The surface this binder covers is a stretch of beta sheet and its adjoining loops, where exposed hydrophobic side chains lie among polar and positively charged ones. It belongs to the secretion system C-terminal sorting domain-containing protein of candidate division Zixibacteria bacterium CG_4_9_14_3_um_filter_46_8, and the binder is a helical miniprotein of 89 residues.

Target sequence: MKVANTSRPATEVIAERNGIIPSQFGLADAHPNPFNAQTNITFGMPTAGNVNLDIFNLMGQKVATLVNGNMEAGQHTVTWDAANFSSGIYFYKLTAGENTVTKRMALLK

Starting binder: MASSDAALSLEDRVDMFFDFLNELYKRNPELAKKLIEQAVKQFESEELKEFLEFLGKKFKKKPSGDDIAFFIFFFNYFLSSYRRLRKKR

Predicted complex (target, then binder):
Amino acid sequence: MKVANTSRPATEVIAERNGIIPSQFGLADAHPNPFNAQTNITFGMPTAGNVNLDIFNLMGQKVATLVNGNMEAGQHTVTWDAANFSSGIYFYKLTAGENTVTKRMALLK
Amino acid sequence: MASSDAALSLEDRVDMFFDFLNELYKRNPELAKKLIEQAVKQFESEELKEFLEFLGKKFKKKPSGDDIAFFIFFFNYFLSSYRRLRKKR
């Protein structure tokens, strides 16, 4: 629920939200995947609203929250810096209202 | 139930893990093996039992020959890796 007190990595890709608004709520494959230390996760918001993007390990435990709050309509990209996490498979879950999408990614150091 | 508090179900995690590795194995078998070995390190004995039971249920739902071959490989490799890990102390 609460966003971690740790600030996000400094680099965030700025999407052109004003020109392109996705017609559907969606979660893209993380890129790169597999990844060594960092990956980018992109999601689309057809309308503004509250959204939650959580990371879970293979055991189903939440290990990070990347987004928790109101987001504008548009395409959004966040970076997960997983340098302090163990190699393995992780799930990332995007929740907005009744919509939920989960995908998987692999961290290989 | 609040939408933000749900954990991924064991069935969903098993499905996504198996399907991901099945696809990866076709393209890079050695990488898939490494990920299986990493996953084994994450399980305790009771969680492993439940995980394997759900894998068995998934196998009964997917009768294709290619999926069967991968399932047999995966199941044996996973157990083999688990036994090796337990012998290393």

All structures and outcomes here are computed from models of the interface, not measured.

At the start, the binder's first helix lays Arg13, Met16, Phe17 and Phe20 across the target, while its second contributes Leu31, Leu35 and Gln42. Every replacement is made in the binder. Each mutant is built from and compared with the baseline, meaning the best design so far.

With alanine 7 to glutamate, alanine 39 to proline and glutamate 47 to tyrosine, predicted affinity falls sharply. In the baseline, Ala7 grazes target Phe56 and Gly60, Ala39 grazes target Leu58, and Glu47 rests on target Met59. The mutant cannot be placed reliably. Proline lacks the backbone hydrogen a helix needs and may distort the second helix, though the other replacements could share the blame.

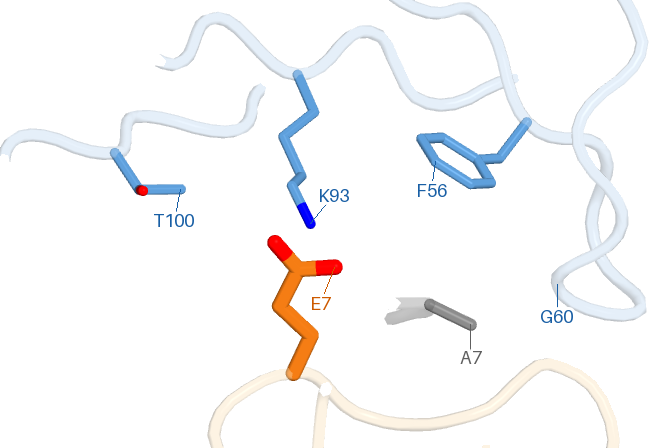
Alanine 7 to glutamate, overlaid on the baseline pose near target Phe56, Gly60 and Lys93, with the old side chain gray, the new one orange and target residues blue. Throughout, dashed lines are the polar contacts of just the one model drawn; the description keeps to bonds found in a majority of the models.

Should leucine 35 and glutamine 42 both be changed to phenylalanine, recognition is predicted to deteriorate badly. On the second helix, Leu35 fits against target Ile89, Ala106 and Leu108, and Gln42 against target Met59. No convincing complex emerges with the rings. Even a hydrophobic surface has a shape, and phenylalanine may be too bulky at either site.

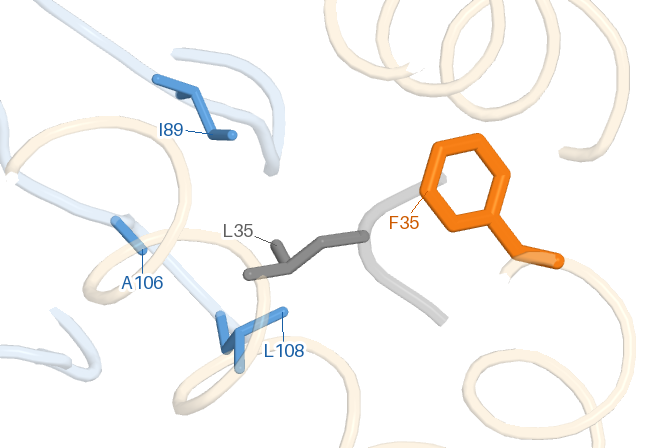
Leucine 35 to phenylalanine, overlaid on the baseline pose beside target Ile89, Ala106 and Leu108.

Arginine 13 to asparagine with leucine 31 to arginine — predicted call: far worse. Arg13 hydrogen-bonds to the backbone of target Leu58 and Met59 and lies against Met59, Gly60 and Phe91, while the binder's Leu31 touches target Leu108. The mutant's position is uncertain. Asparagine is probably too short to reach that backbone, and Arg31 puts a charge where a nonpolar contact was.

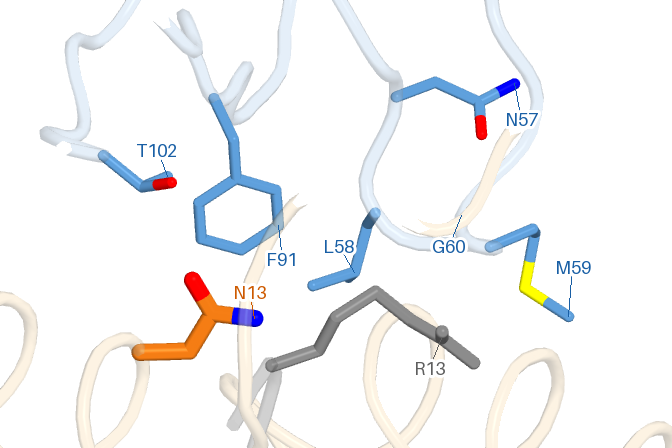
Arginine 13 to asparagine, overlaid on the baseline pose near target Leu58, Met59, Gly60 and Phe91.

With arginine 13 to lysine and phenylalanine 20 to isoleucine, modelled affinity drops steeply. Both replacements look conservative, yet no dependable binding mode remains. Lysine keeps the charge but lacks arginine's flat array of hydrogen-bond donors. Isoleucine stays hydrophobic but may not span target Ile89, Arg104 and Ala106 as the ring does. Either loss could matter.

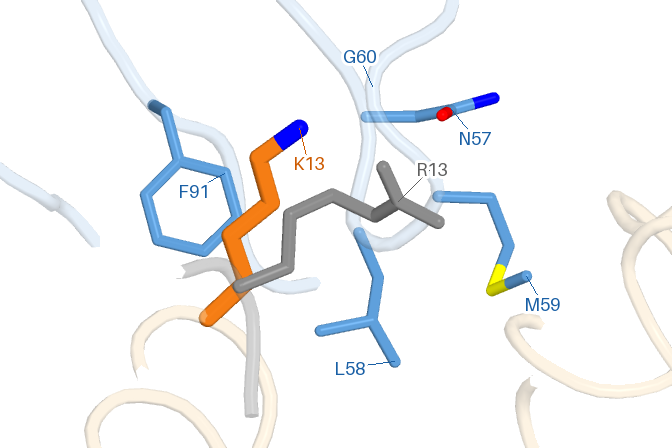
Arginine 13 to lysine, with target Asn57 through Gly60 and Phe91.

Should arginine 13 go to tryptophan and glutamine 42 to valine, recognition is expected to suffer greatly. The model finds no trustworthy arrangement. Tryptophan offers ample surface but is unlikely to reproduce arginine's hydrogen bonds to the target loop. Valine, shorter than glutamine and less comfortable in a helix, may also forfeit the contact with target Met59.

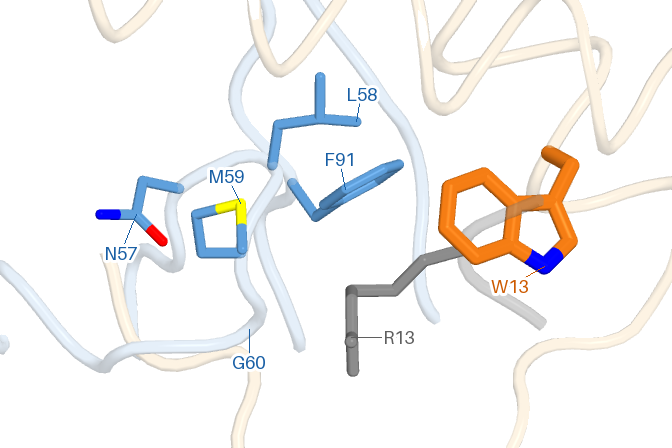
Arginine 13 to tryptophan, overlaid on the baseline pose by target Leu58, Met59 and Phe91.

Arginine 13 to glutamate with leucine 35 to glycine — computed call: far worse. The complex is poorly defined. Glutamate cannot donate hydrogen bonds to backbone carbonyls as arginine can. Glycine removes the side chain that meets target Ile89, Ala106 and Leu108 and tends to loosen helices, so both helices plausibly lose their hold.

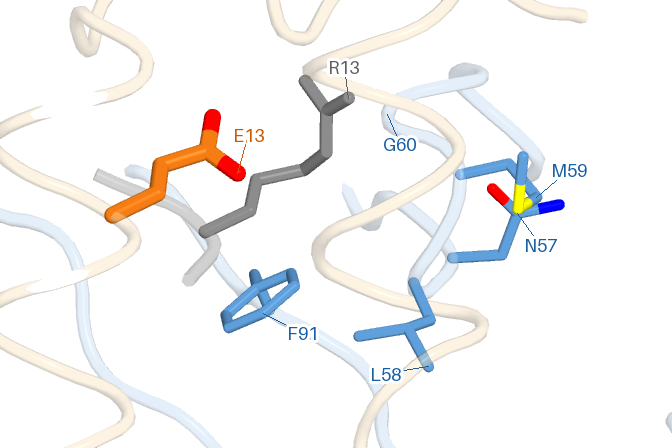
Arginine 13 to glutamate, overlaid on the baseline pose against target Asn57 through Gly60 and Phe91.

With alanine 6 to valine and phenylalanine 20 to arginine, predicted affinity plunges. Ala6, in the opening loop, has a backbone hydrogen bond with target Lys93, which valine could in principle keep. There is no secure placement to inspect, but Arg20 is the likelier trouble, since it trades an aromatic ring for a positive charge beside target Arg104.

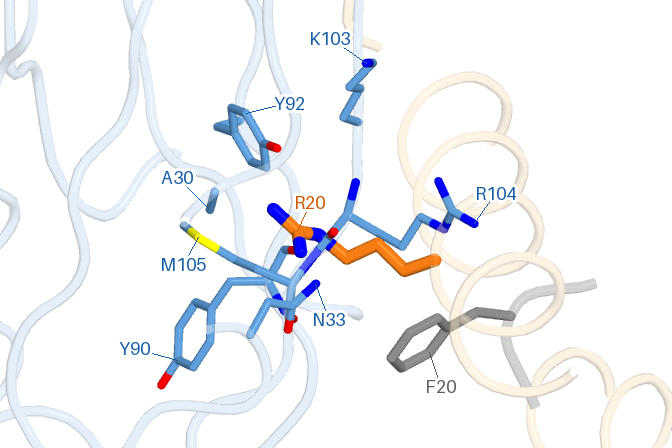
Phenylalanine 20 to arginine, overlaid on the baseline pose near target Asn33, Tyr90 and Arg104.

Should leucine 35 go to methionine, alanine 39 to lysine and phenylalanine 43 to lysine, modelled recognition will deteriorate severely. The baseline uses Leu35 to cover target Ile89, and Phe43, in the loop after the second helix, to cover target Leu58 and Met59. Ala39 just reaches that same Leu58. Lysines probably suit this greasy patch poorly, although the mutant yields no reliable contacts to check. The starting design remains the baseline.

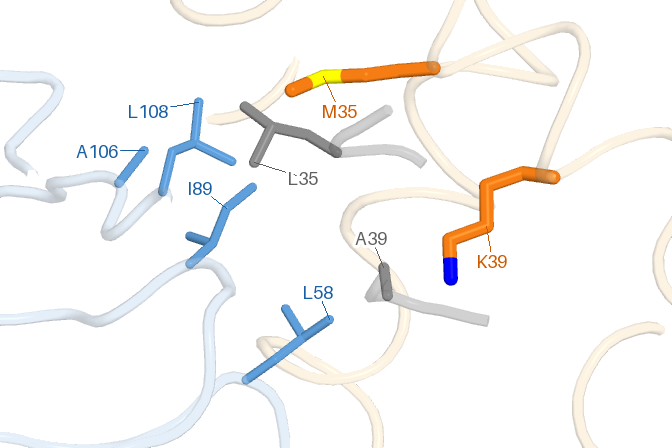
Leucine 35 to methionine and alanine 39 to lysine, overlaid on the baseline pose with target Leu58, Ile89, Ala106 and Leu108.

Phenylalanine 20 to tyrosine with leucine 35 to isoleucine — predicted call: better. Tyr20 keeps the ring's contacts with target Ile89, Arg104 and Ala106 and now touches and hydrogen-bonds to target Asn33. Ile35 retains target Ile89 and Ala106 while exchanging Leu108 for Pro34. Elsewhere in the binder, Leu31 gains target Pro34, and Met16 loses target Lys103 and Arg104. Adding a hydroxyl without sacrificing the ring is an attractive explanation, but the repacking around Ile35 may count too. Both replacements enter the baseline.

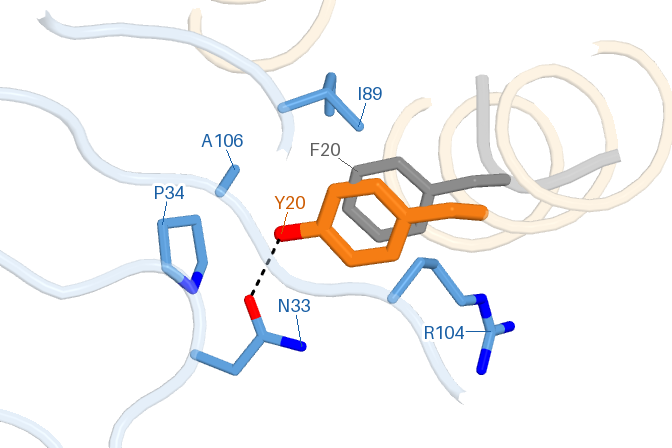
Phenylalanine 20 to tyrosine, among target Asn33, Pro34, Ile89, Arg104 and Ala106.

With isoleucine 35 to proline and alanine 39 to leucine, computed affinity falls a long way. Ile35 sits on target Pro34, Ile89 and Ala106, and Ala39 skims target Leu58 and Ile89, but the mutant has no well-defined seat. Proline may kink the second helix, and leucine may need more room than position 39 offers.

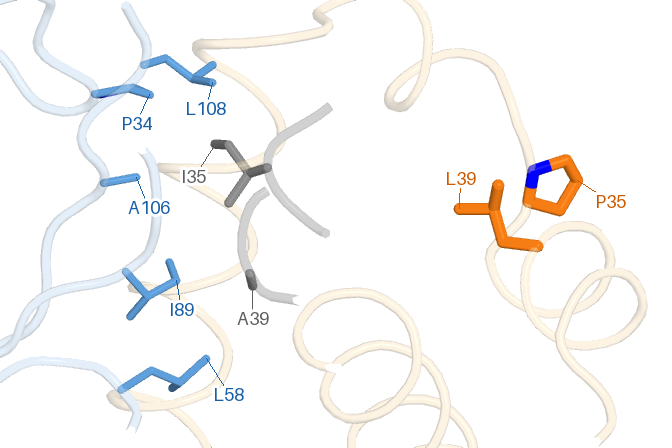
Isoleucine 35 to proline and alanine 39 to leucine, overlaid on the baseline pose near target Pro34, Leu58 and Ile89.

Should tyrosine 20 go to glutamate and glutamine 42 to arginine, recognition is predicted to worsen drastically. Glutamate might seem a good partner for target Arg104, but it discards the ring that also covers target Asn33, Ile89 and Ala106. In this baseline, Gln42 touches target Leu58 and Gly88 and hydrogen-bonds to the backbone of Ile89, a fit arginine may upset. No credible complex survives the pair.

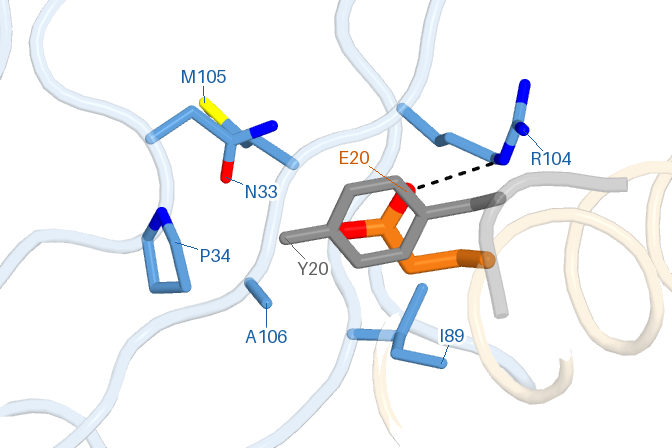
Tyrosine 20 to glutamate, with target Asn33, Ile89, Arg104 and Ala106.

Leucine 8 to glutamine with glutamine 42 to arginine — modelled call: far worse. Leu8 reaches from the opening loop to target Phe56, Phe91 and Thr102, a largely aromatic patch that probably favors a hydrocarbon over an amide. The binder cannot be located with confidence. Arg42 also appears in the previous mutant, but never alone, so its share is unresolved.

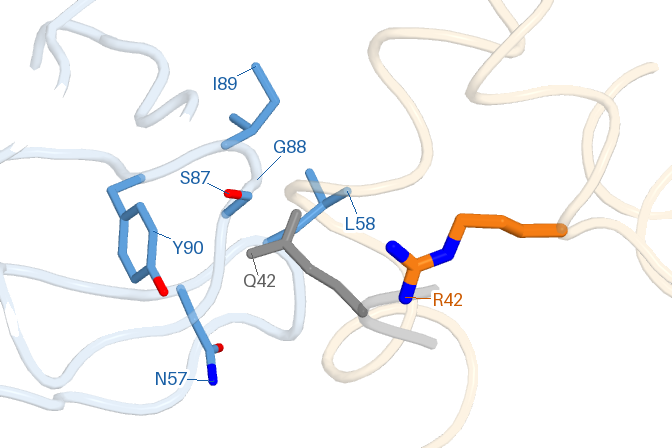
Glutamine 42 to arginine, overlaid on the baseline pose beside target Leu58, Ser87, Gly88 and Ile89.

With alanine 7 to glycine and leucine 8 to isoleucine, predicted affinity rises. Where Ala7 only brushes target Lys93, Gly7 makes a backbone hydrogen bond with it, and Ile8 preserves the contacts with target Phe56, Phe91 and Thr102. The binder's Met16 regains target Lys103 and Arg104, although its Glu23 loses a salt bridge to that arginine. Glycine's flexibility may let the loop settle more favorably, but isoleucine's part cannot be separated out. Both are carried forward.

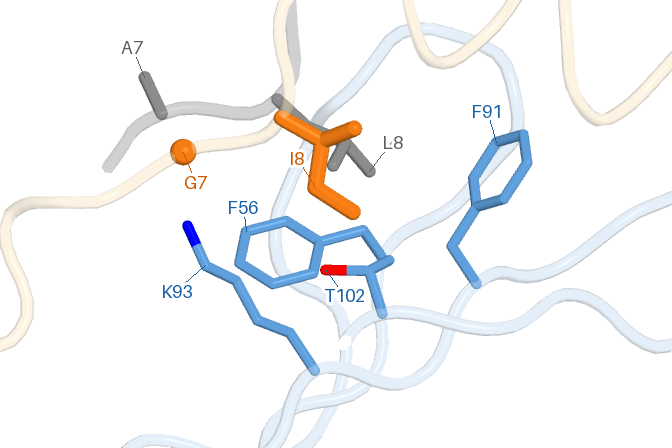
Leucine 8 to isoleucine and alanine 7 to glycine, with target Phe56, Phe91, Lys93 and Thr102.

Should alanine 39 go to serine and glutamate 47 to histidine, recognition is expected to continue about unaltered. Ser39 adds a hydrogen bond to the backbone of target Ile89, while His47, on the third helix, leans on target Met59 as glutamate does. Binder Ile8 picks up target Lys93 and Ile35 picks up target Leu108, but Ala6 loses its backbone bond to target Lys93. The gains and the loss may cancel, and a new hydrogen bond must also pay for the water it displaces. Neither replacement is kept.

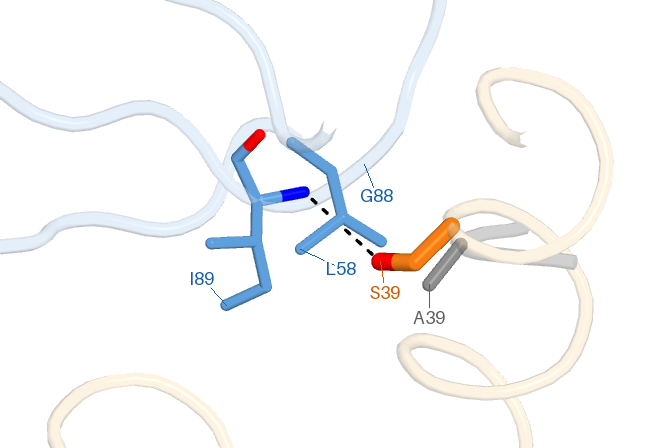
Alanine 39 to serine, beside target Leu58, Gly88 and Ile89.

Glutamine 38 to alanine, alanine 39 to serine and phenylalanine 43 to leucine — predicted call: better. Ala38 still touches target Ser87, Ser39 again bonds to the backbone of target Ile89, and Leu43 keeps target Leu58 while releasing Met59. The binder's Gln42 gains a hydrogen bond to the backbone of target Ser87. Meanwhile Ala6 loses its bond to target Lys93, and Met16 leaves target Lys103 and Arg104. Since Ser39 brings no net gain alongside His47, its company seems to matter: smaller side chains at 38 and 43 may let the helix sit better against the target backbone. All three join the baseline.

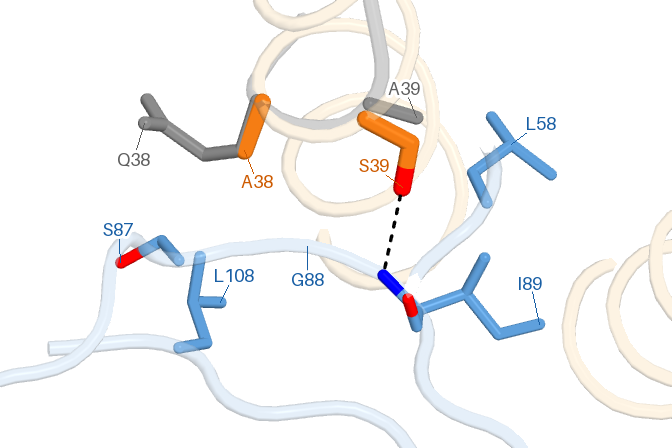
Alanine 39 to serine and glutamine 38 to alanine, near target Leu58, Ser87, Gly88 and Ile89.

With lysine 34 to methionine and phenylalanine 51 to tyrosine, modelled affinity stays roughly where it was. Met34, on the second helix, meets target Leu108 just as lysine does. Tyr51, on the third, keeps the contact with target Leu58 and adds a hydrogen bond to its backbone, and binder Ile35 gains target Ile89. The contacts do not explain why these additions bring no benefit. The baseline is unchanged.

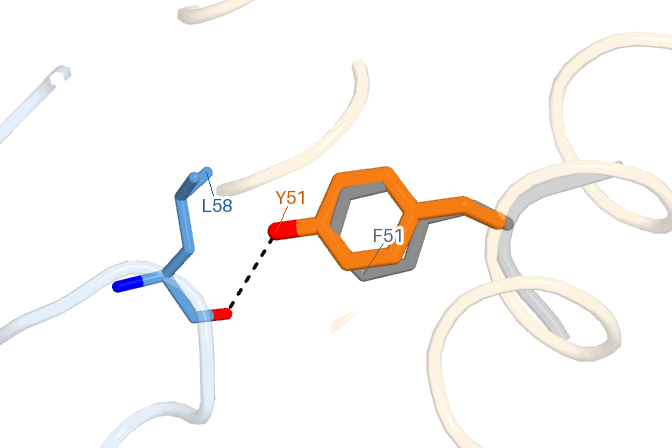
Phenylalanine 51 to tyrosine, next to target Leu58.

Should serine 39 go to threonine and leucine 43 to glutamate, computed recognition will deteriorate sharply. Threonine keeps a hydroxyl, but its extra methyl may crowd the spot where Ser39 bonds to the backbone of target Ile89. Glutamate brings charge to a hydrophobic contact with target Leu58. Either could account for the absence of a convincing bound structure.

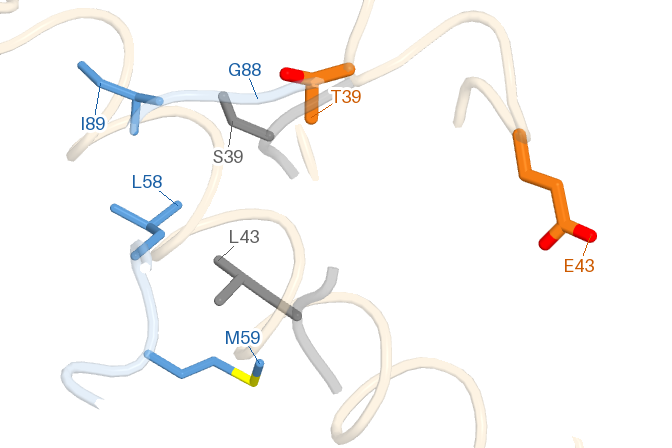
Serine 39 to threonine and leucine 43 to glutamate, overlaid on the baseline pose with target Leu58, Met59, Gly88 and Ile89.

Arginine 13 to tyrosine with tyrosine 20 to phenylalanine — predicted call: far worse. The mutant has no reliable placement. Phe20 lacks the hydroxyl for bonding to target Asn33, but the starting design forms its modelled interface with that same residue. Suspicion therefore falls mainly on losing Arg13 and its bonds to the backbone of target Leu58 and Met59.

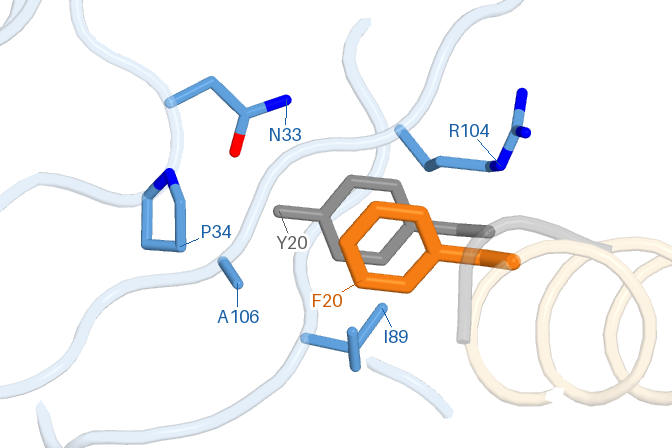
Tyrosine 20 to phenylalanine, among target Asn33, Pro34, Ile89, Arg104 and Ala106.

The best design overall is the standing baseline, which carries Gly7, Ile8, Tyr20, Ile35, Ala38, Ser39 and Leu43. It is predicted to be far better than the start, and its interface is modelled with confidence.

Final binder: MASSDAGISLEDRVDMFFDYLNELYKRNPELAKKIIEASVKQLESEELKEFLEFLGKKFKKKPSGDDIAFFIFFFNYFLSSYRRLRKKR

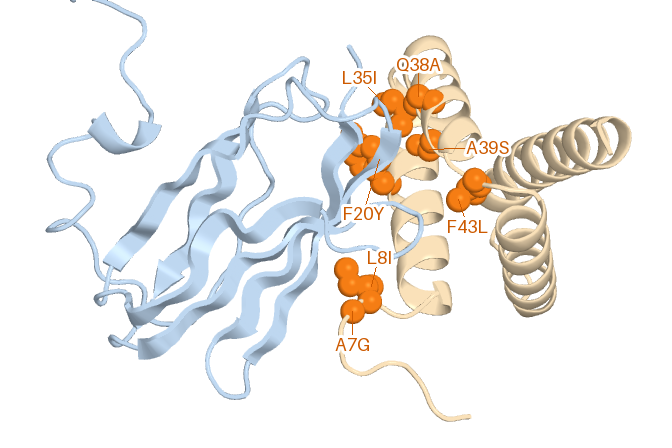
The whole final complex, with the target pale blue, the binder pale orange and side chains that differ from the start as orange spheres.

The predictions favor a binder that covers this target's hydrophobic side chains and hydrogen-bonds to the backbone beside them, though replacements made in groups leave each position's role an inference. On the first helix, they favor arginine at 13, bonding to target Leu58 and Met59, and every mutant lacking it fares far worse. Position 20 suits an aromatic ring over target Ile89, Arg104 and Ala106, with tyrosine also reaching Asn33. The binder's Met16 and Phe17, never varied, supply the packing between those anchors. In the opening loop, glycine at 7 and an aliphatic residue at 8 suit target Lys93 and the Phe56 and Phe91 patch.

Along the second helix and just beyond it, the favored combination is a medium aliphatic side chain at 31, 35 and 43, a small one at 38, and serine at 39 with glutamine at 42 to meet the backbone of target Ile89 and Ser87. Positions 34, 47 and 51 appear more tolerant. The predictions argue against proline or glycine in that helix, anything larger than serine at 39, and charged or strongly polar side chains at the hydrophobic contacts made by 8, 20, 31 and 43.